# Exploring a minibinder interface on MEcPP synthase

The target is 2-C-methyl-D-erythritol 2,4-cyclodiphosphate (MEcPP) synthase from Nostoc sp., an enzyme of isoprenoid precursor synthesis. The site spans helices and loops that mix aromatic, aliphatic and polar side chains.

Target sequence: MTMSIRIGNGYDIHRLVSDRALILGGVHIPHELGLLGHSDADVLTHAIMDAMLGALSLGDIGHYFPPTDPQWAGADSLVLLSQVNELIRTQGWRIGNIDSVVVAERPKLKPHIKTMRDKLADILQLEPNQIGVKATTNEKLGPVGREEGICAYAVVLLVSSDEIS

Starting 67-residue minibinder: GLTRRERRILEAAMRSADVMAKRRVKPGRVAKFFAIFLRVSAKTPRQRRVARRAIAEAREEIRRQLQ

Computed backbone of the complex, before any changes:
């Protein structure tokens, strides 16, 4: 008996620092600070990858793209995301839908949401209505509220496929 | 020869590698993705042998490019 759906969730957080670009959902967002990480530190894209891997009990992105491996320095997270998408497809699964939230005090993210959704949908081979991206503040509470970092959450629904199995 | 499933797994891994190469990802990084992709995808002993051979060939190709 084969399950027809699986769910996964992901969470990621990165520190805000000077002299780094702010990349979220593949979009360069003008801001004086960016996110620190071995890759481009796209916290939203990372949360989505973790959700996809988690849905299949394949671990998280740190298992596959260790932050200590210099080969990933500066890596484009959308490229990594496309790799994870191909992986789940070869496991016999495809994305039904994704929902996500980015938690950041600044900058304001609403002007960029549509572009993020479009870029993520394109790399994942989805329609934009299959991927939700929302933004909120942390109400000035905790490390994110003090603008020390930005975090993201993602949930993915996978549906079974006969493409490879 | 390769079974249909084995061929499809290798082709998917190569498509992923091609995307990375077009984005100017370094060859060593591409080879690591390729290896990870094949190791996760190979579920039977025969598939694992095919994957190991393909991974070895990719590493040798990169070694030649770095000479």
């Amino acid at each position: 008996m084969t399950m027809s759906i699986r769910i996964g969730n992901g969470y990621d957080i990165h520190r805000l620092v000077s002299d780094r670009a702010l990349i979220l959902g593949g979009v360069h967002i003008p801001h004086e600070l960016g996110l620190l990480g071995h890759s481009d530190a796209d916290v939203l894209t990372h949360a989505i990858m973790d959700a996809m891997l988690g849905a299949l009990s394949l671990g998280d992105i740190g298992h596959y793209f260790p932050p200590t491996d210099p080969q990933w320095a500066g890596a484009d997270s959308l490229v990594l995301l496309s790799q994870v998408n191909e992986l789940i497809r070869t496991q016999g699964w495809r994305i039904g839908n994704i929902d996500s939230v980015v938690v950041a005090e600044r900058p304001k993210l609403k002007p960029h949401i549509k572009t993020m959704r479009d870029k993520l949908a394109d790399i994942l081979q989805l329609e934009p209505n299959q991927i939700g991206v929302k933004a909120t503040t942390n109400e000035k509470l905790g490390p994110v509220g003090r603008e020390e970092g930005i975090c993201a959450y993602a949930v993915v629904l996978l549906v079974s496929s006969d493409e490879i199995s | 020869g390769l079974t249909r499933r084995e061929r499809r797994i290798l082709e998917a891994a190569m498509r992923s590698a091609d995307v990375m190469a077009k984005r100017r990802v370094k060859p060593g990084r591409v080879a690591k993705f390729f290896a990870i992709f094949l190791r996760v995808s190979a579920k039977t002993p025969r598939q694992r042998r095919v994957a190991r051979r393909a991974i070895a060939e990719a590493r040798e190709e990169i070694r030649r490019q770095l000479q």

All structures and binding outcomes here are predictions, untested by experiment. Each mutant is built from and compared with the reference, the best design so far. Initially that is the starting design, which cannot be placed reliably on the target.

## The aromatic patch and the polar surface facing helix 1

What does I36F do in binder helix 2? Computed binding goes up sharply, and this mutant becomes the reference. The binder now adopts a defined pose, with Phe36 against the target's Tyr64, Phe65 and Leu87, a plausible home for a hydrophobic side chain.

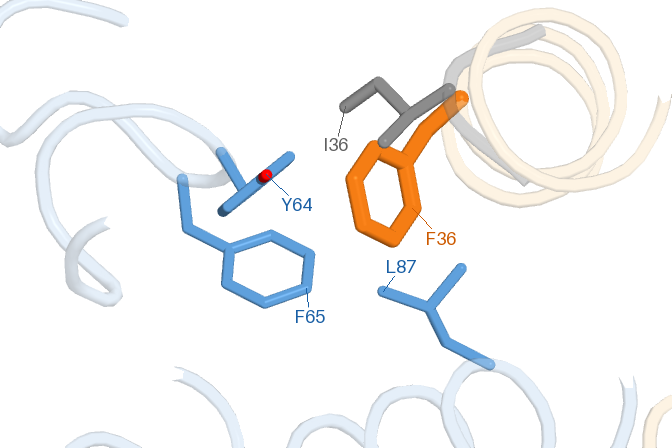
I36F, with the old side chain in gray, the new in orange, and target Tyr64, Phe65 and Leu87 in blue. Each close-up shows one of several predicted models, with close polar atoms joined by dashes; the description keeps to bonds found in a majority of the models.

How does R15N/G28S fare? The modelled interaction probably gets weaker, so the reference stays. In helix 1, Asn15 hydrogen-bonds to target Glu86 where Arg15 makes a salt bridge, while Ser28 in helix 2 finds no lasting partner. Binder Lys32 also loses its salt bridge to target Asp69. The missing charge pairs may matter, but neither replacement is isolated.

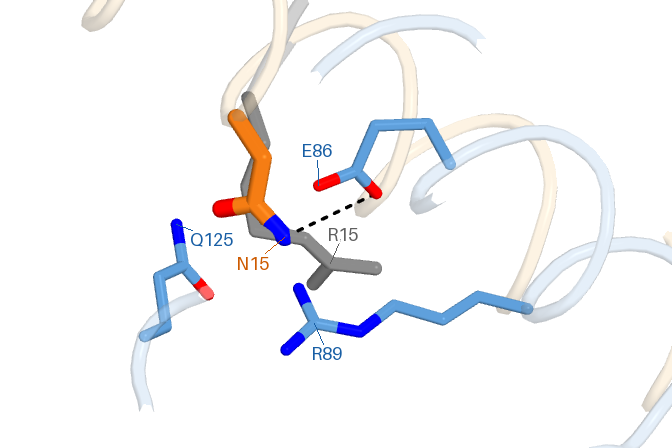
R15N beside target Glu86, Arg89 and Gln125.

What follows from R23Y/E60A? The modelled interaction gets stronger, and both replacements are carried forward. Arg23 in helix 1 pairs with target Asp76 and touches Leu78 and Val79; Tyr23 instead lies against Asp76, Val79 and Ile123. Its ring may suit this partly nonpolar surface. Position 60 in helix 3 makes no stable contact either way, though an indirect contribution remains possible.

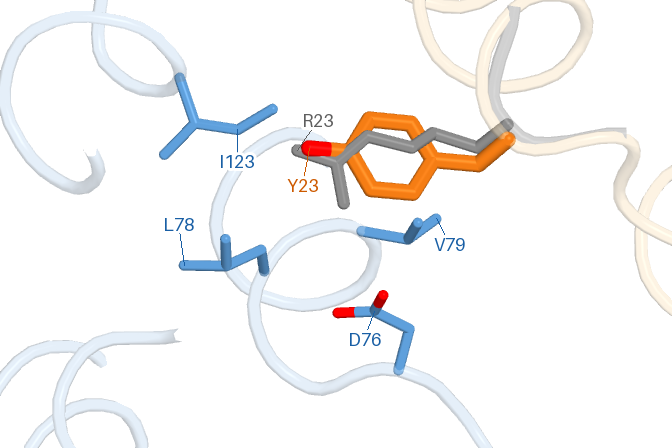
R23Y among target Asp76, Leu78, Val79 and Ile123.

What about R8L/A12Y, earlier in helix 1? Computed binding drops steeply, and the pair is discarded. Arg8 hydrogen-bonds to the target backbone at Arg89 and Thr90 and forms a salt bridge with Asp162, none of which leucine can do. Ala12 rests on target Glu86, whereas Tyr12 also reaches Gln83 and Thr90, and helix 2 loses contacts nearby. Lost polar bonds, added bulk or both could be responsible.

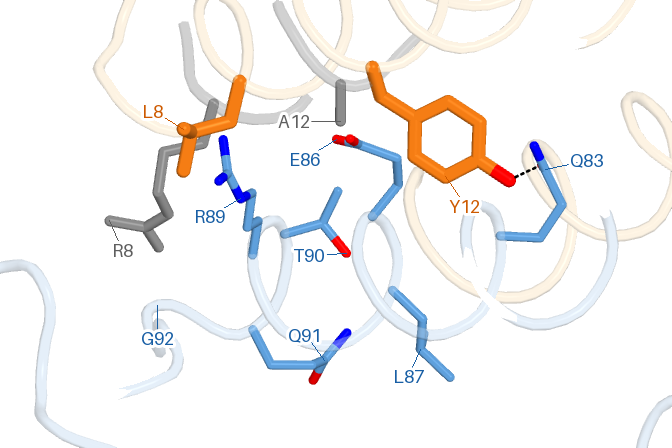
R8L/A12Y near target Gln83, Glu86, Arg89 and Thr90.

Does R4E/K22L make a difference? It weakens the modelled interaction and is not kept. Binder Arg4 and Lys22 only graze the target, near Asp162 and Asp122 respectively. Glu4 still grazes Asp162, perhaps with some repulsion, while Leu22 has no steady partner. Elsewhere, binder Ser16 loses its hydrogen bond to target Gln83, and binder Arg8 its bond to Thr90, so the effect may be indirect.

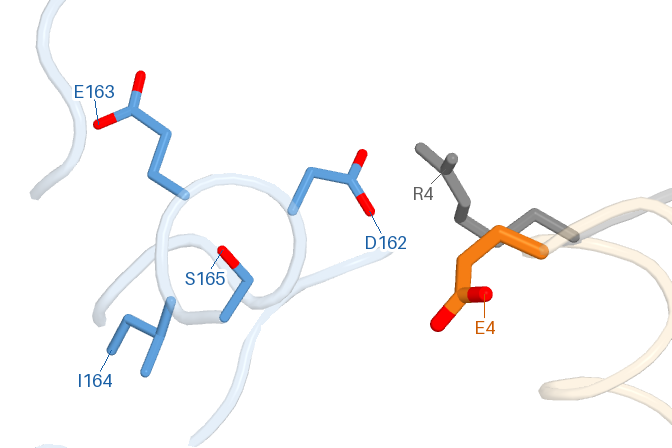
R4E beside target Asp162, Glu163, Ile164 and Ser165.

What happens with S16Y alone? Computed binding falls a long way, so serine stays. Binder Ser16 hydrogen-bonds to target Gln83, but with tyrosine the complex has no reliable arrangement. The ring is probably too large for this spot.

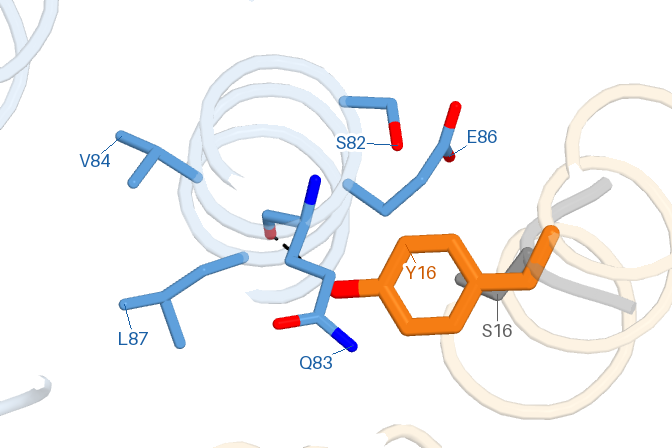
S16Y near target Ser82, Gln83, Glu86 and Leu87.

## The contact face of helix 2

What does the reversal F36I do? The modelled interaction becomes much stronger, making this the reference. Ile36 touches target Tyr64, Phe65 and Leu87 just as Phe36 does, so the contacts do not explain the gain. The starting design also has Ile36 but lacks R23Y/E60A, which suggests that the preferred residue depends on the rest of the binder.

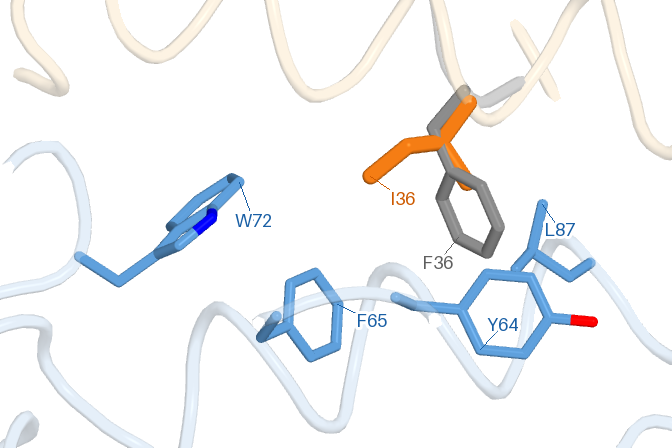
F36I against target Tyr64, Phe65, Trp72 and Leu87.

How does S41A/R52L compare? Computed binding is about level, and the reference is unchanged. Binder Ala41 meets target Thr90 as serine does, suggesting that the hydroxyl is dispensable. Position 52 in helix 3 has no steady target contact in either form.

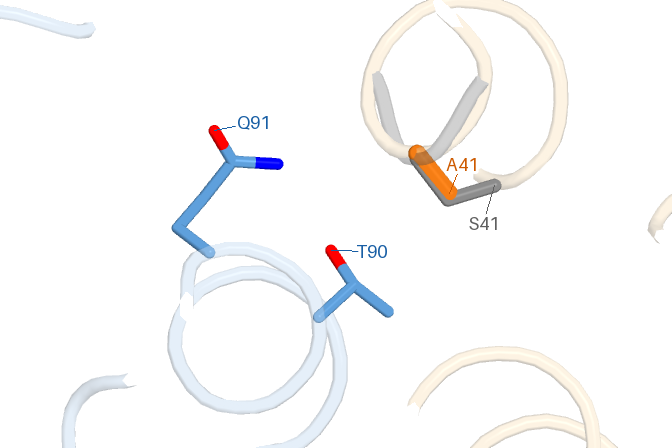
S41A beside target Thr90 and Gln91.

And G28K? The modelled interaction hardly changes, and glycine is retained. Both residues merely brush target Gln71, so the added charge appears to find little use.

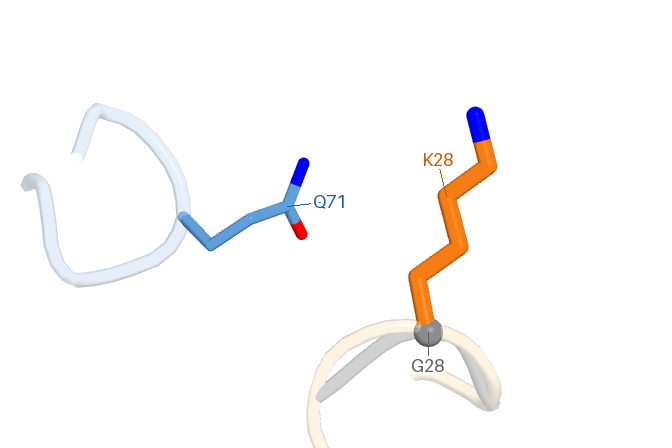
G28K next to target Gln71.

What is the effect of S41Y? Computed binding goes down, and the replacement is dropped. Ser41 sits against target Thr90, while Tyr41 only skims Thr90 and Gln91. Binder Phe37 and Ala12 also lose contact with target Thr90 and Glu86, respectively. Since alanine is tolerated, size is the likely problem.

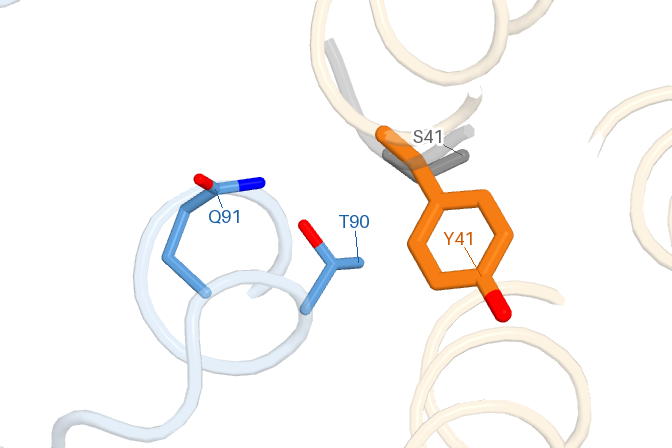
S41Y beside target Thr90 and Gln91.

Where does F37L/R53E lead? To roughly the same computed binding, with neither replacement adopted. Binder Phe37 covers target Leu87 and Thr90, while Leu37 keeps only Leu87, which apparently suffices. Position 53 in helix 3 stays out of steady contact.

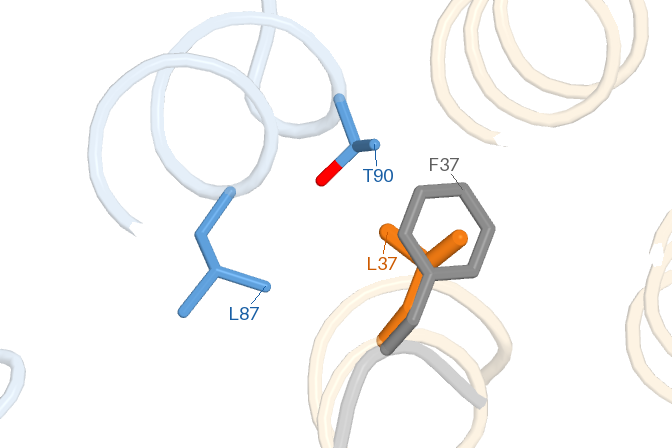
F37L near target Leu87 and Thr90.

What does V40F bring? A slightly weaker modelled interaction, so valine remains. Binder Val40 nestles against target Tyr64 and Leu87; Phe40 trades Leu87 for His63 and keeps the backbone hydrogen bond to Gln91. The compact side chain may fit this patch better.

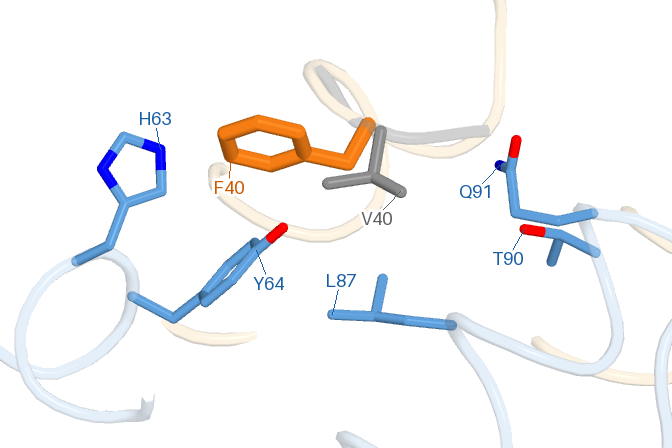
V40F among target His63, Tyr64, Leu87 and Gln91.

## The target's Trp72 loop and Glu86

How does R29H/V40E turn out? Computed binding declines, and the pair is set aside. Binder Arg29 hydrogen-bonds to the target backbone at Gln71 and Ala73; His29 keeps only the Gln71 bond. Glu40 retains valine's contacts but puts a charge beside target Tyr64 and Leu87. That could be costly, although this mutant cannot separate the replacements.

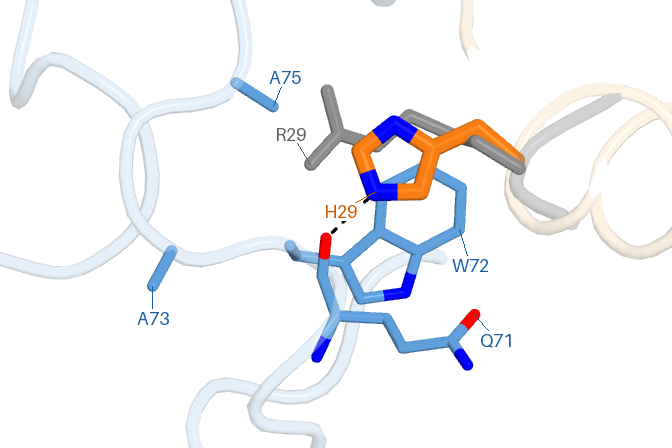
R29H beside target Gln71, Trp72, Ala73 and Ala75.

What about R29I/F33L? The modelled interaction holds about steady, and the reference stands. Binder Ile29 gives up the loop hydrogen bonds but touches target Gln71 and Trp72. Binder Phe33 contacts target Phe65, Trp72, Val79, Leu80 and Gln83, of which Leu33 keeps Trp72 and Gln83. The contacts do not explain this tolerance, but it hints that Glu40 is the liability in the preceding mutant.

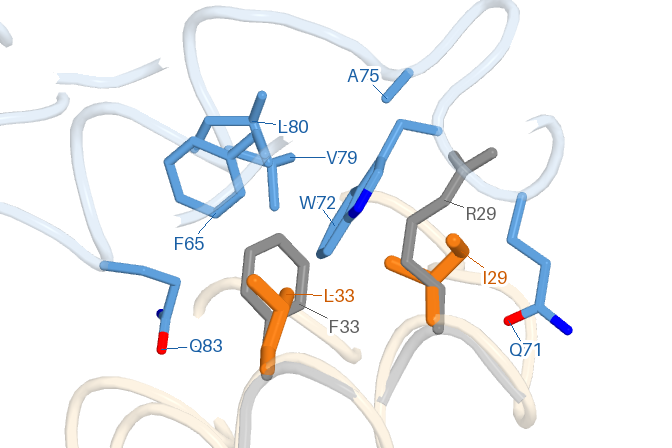
R29I/F33L near target Phe65, Gln71, Trp72, Val79 and Gln83.

Does A12S alter the picture? Computed binding barely moves, and alanine stays. Binder Ser12 keeps the contact with target Glu86 and adds a hydrogen bond to it, while binder Arg8 loses its salt bridge to Asp162. These changes may cancel, or both may be minor.

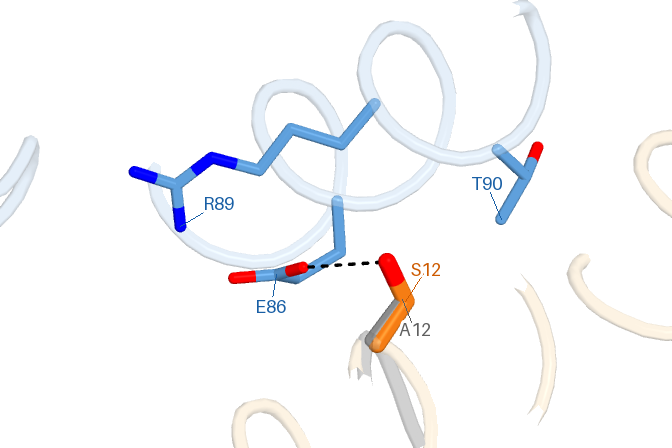
A12S beside target Glu86, Arg89 and Thr90.

## The whole interface

The best design is the reference produced by F36I. Its predicted binding is far stronger than the start's, yet with position 36 restored it differs only by R23Y/E60A.

Final sequence: GLTRRERRILEAAMRSADVMAKYRVKPGRVAKFFAIFLRVSAKTPRQRRVARRAIAEARAEIRRQLQ

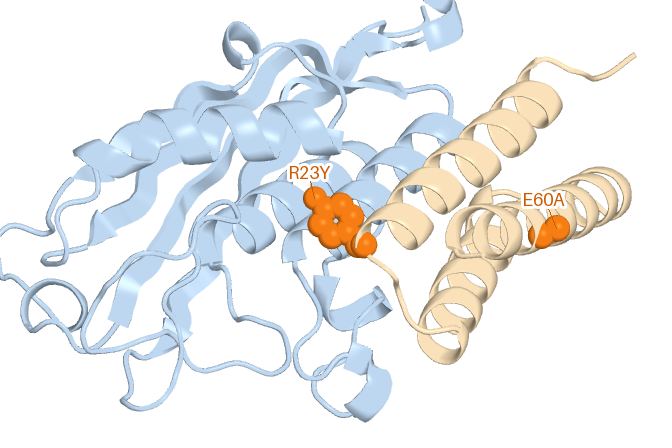
The final complex, with the target pale blue, the binder pale orange and the R23Y/E60A side chains as orange spheres.

The predictions favor a hydrophobic face on helix 2, with Ile36 and Val40 against target Tyr64 and Leu87, and phenylalanine or leucine at binder positions 33 and 37. Position 29, beside target Trp72, can apparently be arginine or isoleucine.

On helix 1, they favor Tyr23 near target Val79 and Ile123, tested only together with Ala60 in helix 3. They also favor keeping Ser16 at target Gln83 and a small residue at position 12. Paired replacements give more tentative support to Arg8 at the target backbone and Arg15 at Glu86.

The modelled results argue against bulky rings at binder positions 16 and 41, mildly at 40, and possibly at 12. Glutamate at positions 4 and 40 is also suspect, though neither is tested alone.